Tuning an antibody against small nuclear ribonucleoprotein G

A methionine, long, flexible and greasy, lies on a strand of small nuclear ribonucleoprotein G from Ascomycota, in a site that mixes hydrophobic and charged side chains. The binder is an antibody Fv. Every structure and every effect on binding described here comes from computer prediction, not laboratory measurement.

The target: MAPAQPELKKYLDKRLFVQLNGSRQVVGVLRGYDVFLNIVLDEAFEEKDGGQKVPLGMVAIRGNSVVMLEALERIGGDDRR

The starting antibody: VH: QVKLVESGGGVVQPGRSLRLSCEASGFTFSRYSMHWVRQAPGKGLEWVAVIWSDGSQKYYADSVKGRFTISRDNSKNTVFMQMDSLRAEDTAVYYCHRFRFKGQGVDYYWGQGTLVTVSS VL: DIQMTQSPSTLSASVGDRVTITCRASQSIEWLLAWYQQKAGKAPKLLIYKGDSLQSGVPSRFSGSGSETDFTLTISSLQPDDVATYYCQQLSRSPRTFGQGTKVEIK

Structure prediction before any mutation:
Amino acid sequence: MAPAQPELKKYLDKRLFVQLNGSRQVVGVLRGYDVFLNIVLDEAFEEKDGGQKVPLGMVAIRGNSVVMLEALERIGGDDRR
Amino acid sequence: QVKLVESGGGVVQPGRSLRLSCEASGFTFSRYSMHWVRQAPGKGLEWVAVIWSDGSQKYYADSVKGRFTISRDNSKNTVFMQMDSLRAEDTAVYYCHRFRFKGQGVDYYWGQGTLVTVSS
Amino acid sequence: DIQMTQSPSTLSASVGDRVTITCRASQSIEWLLAWYQQKAGKAPKLLIYKGDSLQSGVPSRFSGSGSETDFTLTISSLQPDDVATYYCQQLSRSPRTFGQGTKVEIK
């Protein structure tokens, strides 16, 4: 089991960089998650070696495949919604 | 409250064109993909098209590729669908639609629909 | 394109019966599946998302199960208010295809 996961609520609706197992990388907007840290990204790209970006659209990612999450937008603060 | 209002439907002859509009309010329109879904009378639902929040990616059902064009104007909170070379099989109610996951739940909305009738 | 095959096309059952509708995807969609209820003349109403998660305000007699390619919508005790057409939709990739629908009737 991975170490304690960050609270996904604060990342909701933020564009994330997601490092996956096997050196795979996905960038997309966090839209969904569950208690097992499975996540749904929308408007996602997979970033390939050499900088190629492959559009994926909406993707489901199993929590046990996530190595690291990083927000590409400011988190916290004000309000949206 | 979220509101999606479609317009631009009508009765046209085959081969002609129509442009549908969907005006959105009650959410930050420019942050979400928008979809068109249609339903022919007495038939099932058919997904038609999507446009990403910034307009950079667009996808279409095979049945409409090359004839329909989705677009958006984020300054007017409006998504459009230009429908060219209309056929009888395009007769349907057209819905503007948003579906998104929202944390552990979902947030989804349909417009009231606008009827397009293609008949000679 | 991912094809979504629903079965049955029409289902007739008595009030109180357990009703099961299936939806099969032509390739894996993980858990990115929604179930909708549609009554005549109205826009579809979301029942289930993520294959198994009940939408707020939907009666608990509705449930969903499955993942990958095989999904099931169950109504544990059919009520008159459940007469409708039911659709599955995959959300995994464009086009976000629907199943052809299942019409549920009271006999």

Residues are numbered sequentially along each chain, not by an antibody numbering scheme. Each mutant is built on the current lead, initially the starting antibody, and compared with it.

1. What does heavy-chain Tyr59 to Asp do? This CDR-H2 tyrosine only grazes target Pro55. Predicted affinity holds steady, and the edit is not kept. The aspartate makes no lasting target contact, while heavy-chain Trp52 now reaches Pro55, so the tyrosine ring seems dispensable.

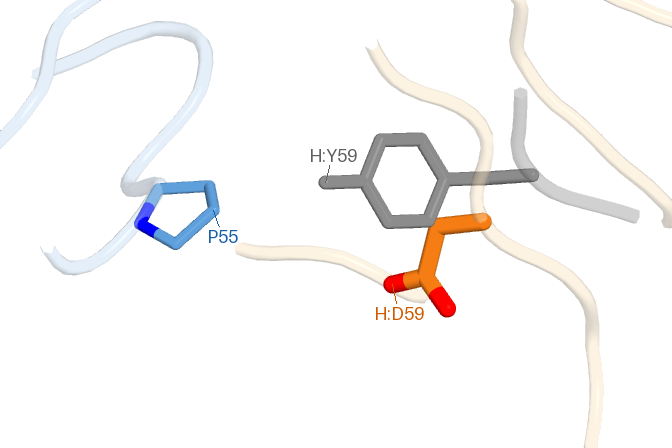
Heavy-chain Tyr59 to Asp beside target Pro55, with the old side chain gray, the new one orange and target residues blue. Here and below, any dashes link polar atoms that lie close in one sampled model; the description keeps to bonds found in a majority of the models.

2. How does light-chain Leu91 to Pro fare? The leucine, in CDR-L3, brushes target Met58. The mutant is expected to bind about as well, so the lead stands. Proline touches Met58 just as lightly. Light-chain Ser92 gains a backbone hydrogen bond to Met58 and heavy-chain Ser33 loses one to target Glu43, changes that may offset each other.

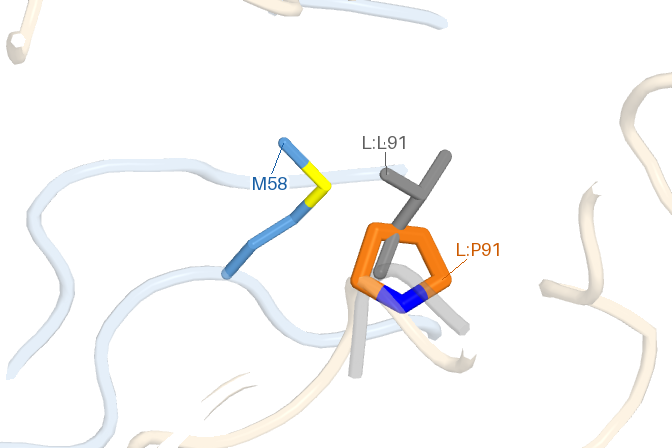
Light-chain Leu91 to Pro, with target Met58.

3. What follows from heavy-chain Trp52 to Tyr? The CDR-H2 tryptophan rests against target Glu43 and Phe45. Predicted affinity falls sharply, and the edit is dropped. The mutant cannot be placed reliably on the target, so its contacts are unknown. Tyrosine's smaller ring probably cannot cover the surface that the broad indole does.

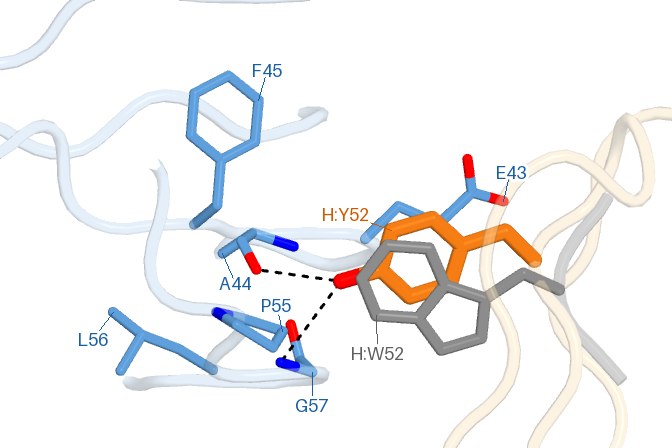
Heavy-chain Trp52 to Tyr, with target residues including Glu43, Phe45 and Pro55.

4. What about heavy-chain Tyr32 to Gly together with heavy-chain Gly103 to Ser? Tyr32, in CDR-H1, leans on target Arg31. Gly103, in CDR-H3, hydrogen-bonds backbone to backbone with target Arg31 and Tyr33. The mutant is a poorer predicted binder and is set aside. Its binding position is uncertain, and either removing the ring or crowding the backbone pairing could be responsible.

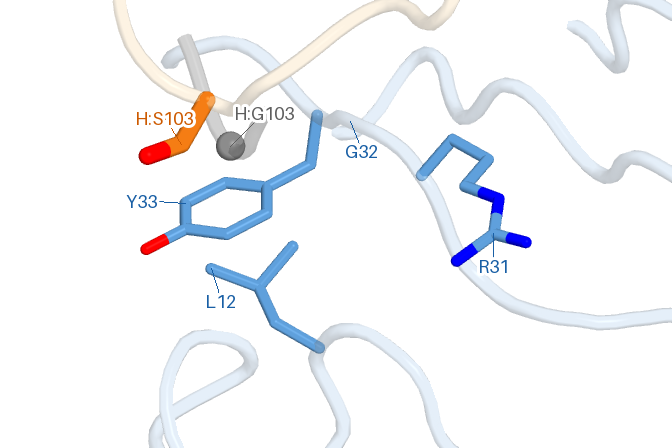
Heavy-chain Gly103 to Ser, with target Leu12, Arg31, Gly32 and Tyr33.

5. What comes of pairing heavy-chain Arg31 to Ser with heavy-chain Gln104 to Tyr? The CDR-H1 arginine hydrogen-bonds to target Asp13 and Arg31 and forms a salt bridge with target Glu73, while lying against the like-charged target Arg80. Gln104, in CDR-H3, touches target Tyr33. Predicted affinity rises, and this mutant becomes the current lead. Ser31 keeps only the backbone hydrogen bond to target Arg31. Tyr104 hydrogen-bonds to target Gln5 and spreads across target Tyr33, Asp34 and Val35. Less charge repulsion or broader packing could explain the gain, but the pair does not separate them.

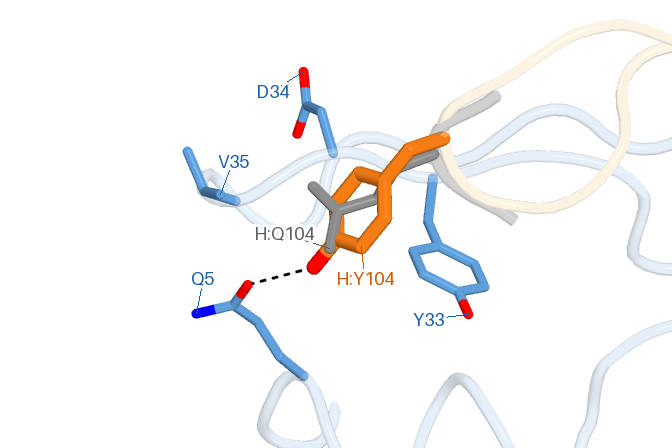
Heavy-chain Gln104 to Tyr, with target Gln5, Tyr33, Asp34 and Val35.

6. What happens with heavy-chain Gly103 to Pro? The glycine pairs with the backbone of the target strand carrying Arg31 and Tyr33. The result is a large predicted loss, and the lead is unchanged. No dependable complex emerges. Proline lacks an amide hydrogen and restricts backbone angles, and either could disrupt the pairing.

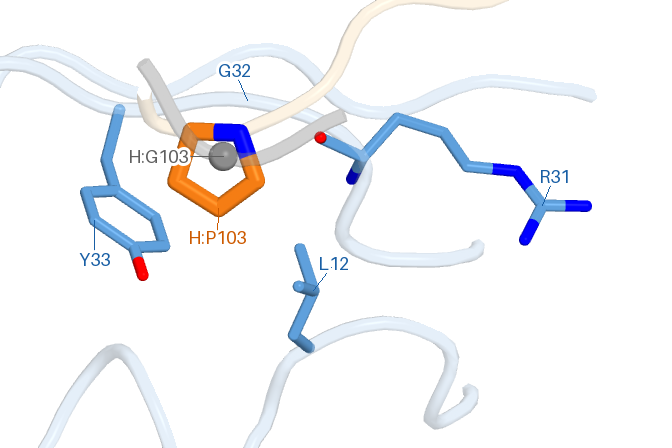
Heavy-chain Gly103 to Pro, laid onto the earlier design's pose, with target Leu12, Arg31, Gly32 and Tyr33.

7. Where does light-chain Leu32 to Gln lead? This CDR-L1 leucine nestles against target Val40, Met58, Val59 and Ala60. The mutant is expected to be a much weaker binder and is discarded. Its placement is unresolved, but burying a polar amide against this hydrophobic patch would probably mean shedding water with little in return.

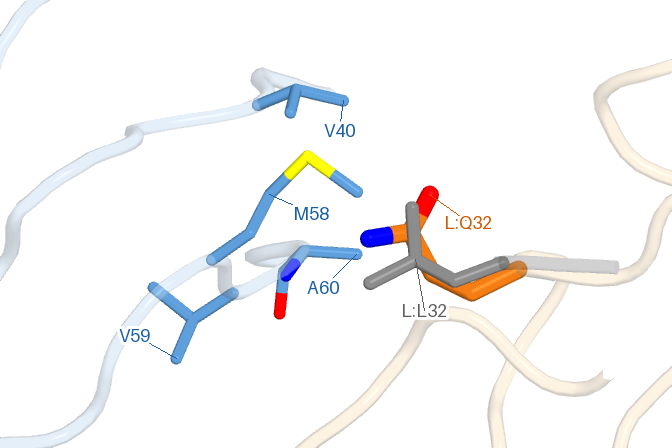
Light-chain Leu32 to Gln, with target Val40, Met58, Val59 and Ala60.

8. What does light-chain Lys50 to Asn change? The CDR-L2 lysine hydrogen-bonds to the backbone of target Tyr33. The mutant is a better predicted binder and takes over as the current lead. Asparagine has no steady target contact, but the antibody settles differently. Heavy-chain Tyr32 returns to target Arg31, and heavy-chain Ser33 regains its backbone hydrogen bond to target Glu43. Close like-charge pairings also disappear, between heavy-chain Asp54 and target Glu43 and between heavy-chain Arg100 and target Arg31. The benefit probably comes from this reseating.

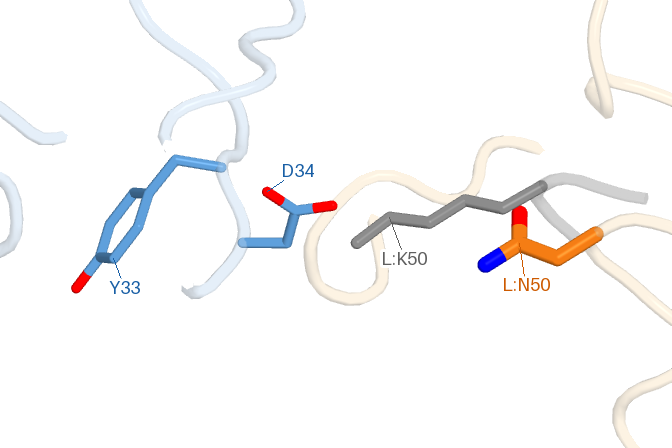
Light-chain Lys50 to Asn, with target Tyr33 and Asp34.

9. How does heavy-chain Tyr104 to Phe compare? In the current lead, the tyrosine lies against target Asp34, Asn38, Ile39 and Val40. Predicted affinity is essentially unchanged, and tyrosine stays. Phenylalanine keeps those contacts and adds target Ala60, suggesting that the hydroxyl matters little in this arrangement.

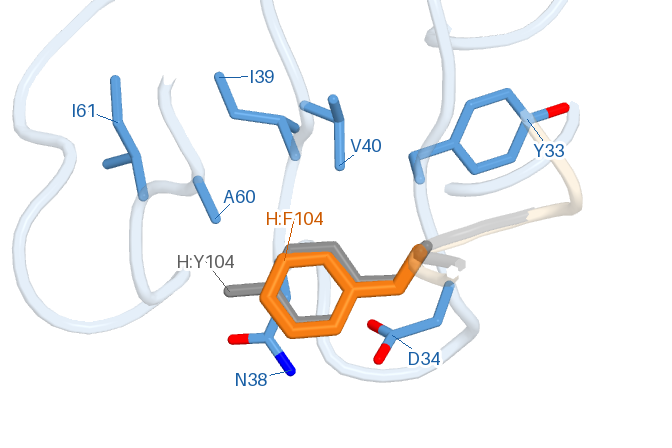
Heavy-chain Tyr104 to Phe, with target residues including Asp34, Asn38, Ile39, Val40 and Ala60.

10. What is the effect of heavy-chain Ser31 to Trp plus heavy-chain Gly103 to Leu? Both original residues bond through their backbones, Ser31 to target Arg31 and Gly103 to target Tyr33. Predicted affinity drops steeply, and neither edit is kept. The binding geometry is left in doubt. Extra bulk at either position could push the backbones apart.

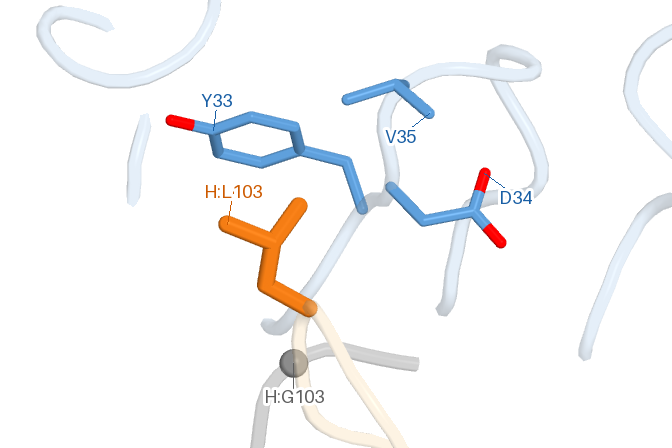
Heavy-chain Gly103 to Leu, with target Tyr33, Asp34 and Val35.

11. And heavy-chain Ser33 to Thr with heavy-chain Gly103 to Glu? Ser33, in CDR-H1, holds target Glu43 through both backbone and hydroxyl, while Gly103 pairs with target Tyr33. This is a far poorer predicted binder, so the lead stays. With no trustworthy structure, the cause is open: threonine's methyl might crowd Glu43, or glutamate might fit badly near target Asp34.

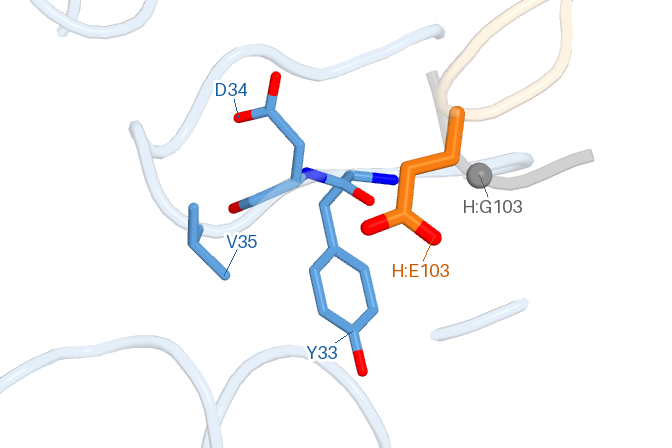
Heavy-chain Gly103 to Glu, with target Tyr33, Asp34 and Val35.

12. What does heavy-chain Arg98 to Trp bring? The arginine sits at the base of CDR-H3, with no regular target contact. A large predicted loss follows, and arginine is retained. Tryptophan makes no steady contact either, yet heavy-chain Phe99 and Phe101 lose touch with target Asp42, and heavy-chain Trp52 with target Pro55. Arg98 may support the loop's shape from behind the interface.

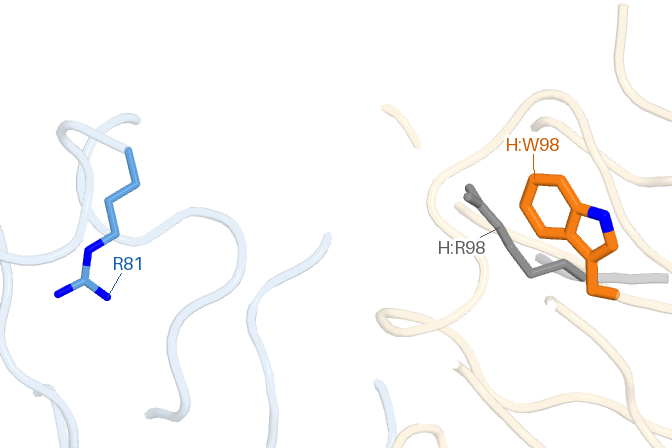
Heavy-chain Arg98 to Trp, with target Arg81.

13. How do heavy-chain Phe27 to Glu and heavy-chain Ser33 to Asn play out together? Phe27, in CDR-H1, has no persistent target contact, whereas Ser33 hydrogen-bonds to target Glu43. The mutant is expected to be a far weaker binder and goes no further. Its position on the target is unclear. Losing the phenylalanine could unsettle the loop, or asparagine could be too long for the serine's bonding geometry.

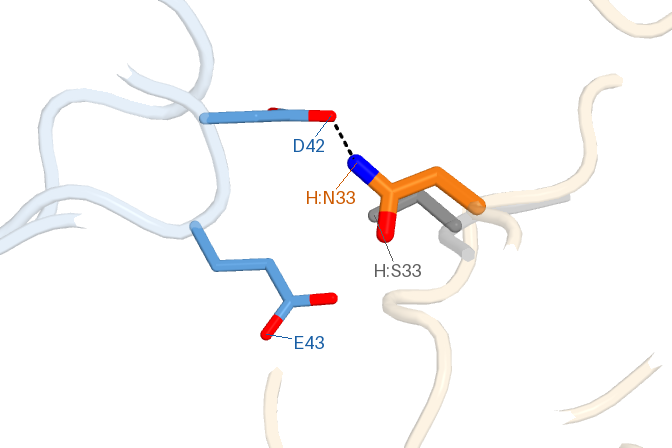
Heavy-chain Ser33 to Asn, with target Asp42 and Glu43.

14. What about light-chain Pro95 to Ser? This CDR-L3 proline makes no sustained contact with the target. There is a predicted gain, and the mutant becomes the current lead. Serine stays clear of the target too, but the antibody repositions. Heavy-chain Gly103 recovers its backbone bond to target Arg31 and heavy-chain Tyr104 reaches target Val35, while heavy-chain Phe99 leaves target Asp42 and Met58. A more flexible loop may permit this fit, though the contacts give no direct explanation.

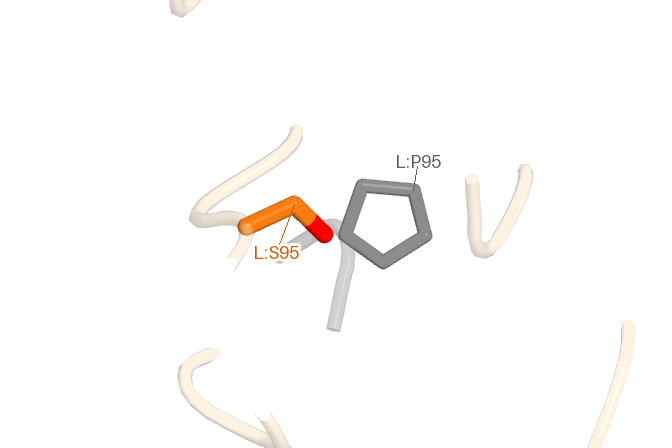
Light-chain Pro95 to Ser, with no target residue close enough to be drawn.

15. What does heavy-chain Gly103 to Val do? The glycine is again bonded to the backbones of target Arg31 and Tyr33. Predicted affinity falls a long way, and glycine stays. Valine presses against target Gly32, Tyr33 and Asp34, but the backbone pairing is gone. The antibody moves, costing heavy-chain Ser31 and Ser33 their backbone bonds to target Arg31 and Glu43, respectively. A side chain here seems to obstruct close approach, which fits every replacement tried.

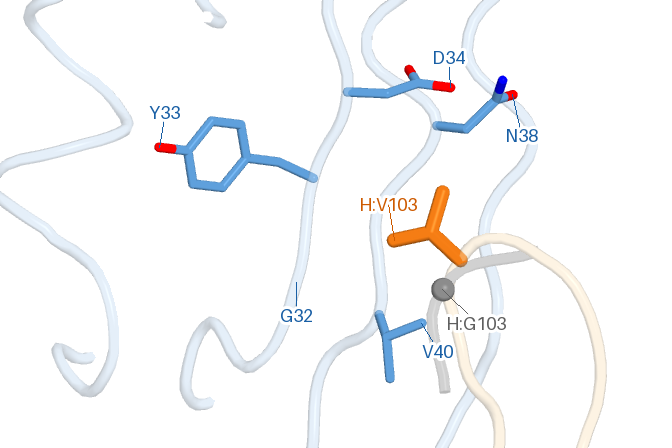
Heavy-chain Gly103 to Val, with the old binder laid onto the new pose and target Gly32, Tyr33, Asp34, Asn38 and Val40.

16. What results from heavy-chain Tyr104 to Gln alongside light-chain Ser94 to Thr? Tyr104 covers target Tyr33, Asp34 and Val35, while Ser94, in CDR-L3, skims target Leu56 and Gly57. The mutant is a comparable predicted binder, and the lead is retained. Glutamine touches only Tyr33, threonine's contact stays faint, and light-chain Arg96 gains a salt bridge to target Asp42. The ring at position 104 may be optional, although the other changes could mask its loss.

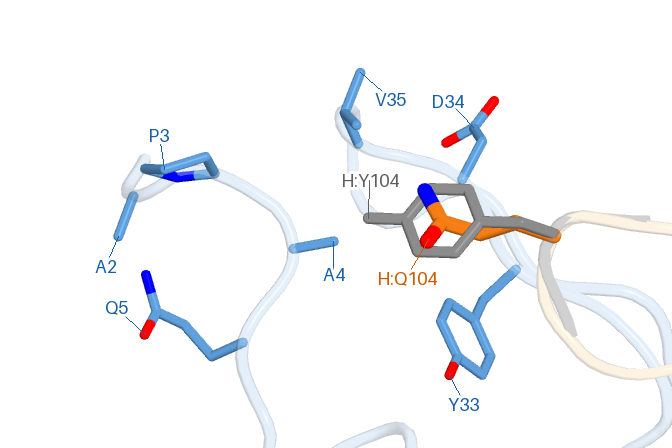
Heavy-chain Tyr104 to Gln, with target residues including Gln5, Tyr33, Asp34 and Val35.

The best design is mutant 14, expected to be a much stronger binder than the starting antibody. It carries heavy-chain Arg31 to Ser and Gln104 to Tyr, plus light-chain Lys50 to Asn and Pro95 to Ser.

Its sequence: VH: QVKLVESGGGVVQPGRSLRLSCEASGFTFSSYSMHWVRQAPGKGLEWVAVIWSDGSQKYYADSVKGRFTISRDNSKNTVFMQMDSLRAEDTAVYYCHRFRFKGYGVDYYWGQGTLVTVSS VL: DIQMTQSPSTLSASVGDRVTITCRASQSIEWLLAWYQQKAGKAPKLLIYNGDSLQSGVPSRFSGSGSETDFTLTISSLQPDDVATYYCQQLSRSSRTFGQGTKVEIK

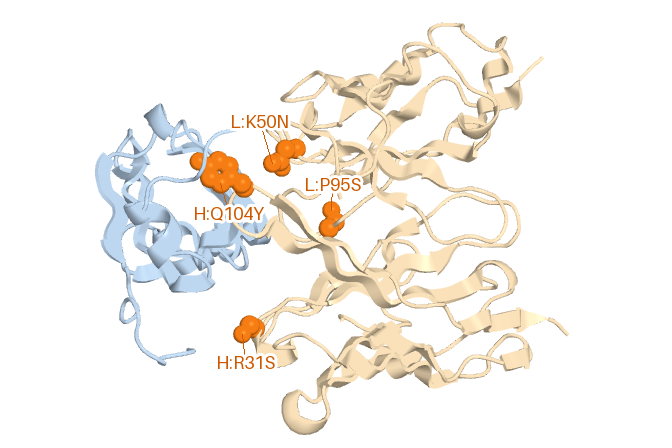
The final complex, with the target pale blue, the binder pale orange and side chains that differ from the start as orange spheres.

For this target, the predictions favor glycine at heavy-chain 103, pairing with the backbone of target Arg31 and Tyr33. They favor hydrophobic cover over target Val40, Met58 and Ala60, supplied by light-chain Leu32 and Trp31 and heavy-chain Phe101, and a broad tryptophan at heavy-chain 52 against target Phe45. Small hydroxyls at heavy-chain 33 and 53 hold target Glu43, though Ser33 was only changed alongside other edits and Ser53 was not varied. Heavy-chain 104 appears more tolerant, and serine at light-chain 95 and asparagine at light-chain 50 seem to help indirectly. The predictions argue against a side chain at heavy-chain 103, a polar amide at light-chain 32, a smaller ring at heavy-chain 52, and tryptophan in place of heavy-chain Arg98.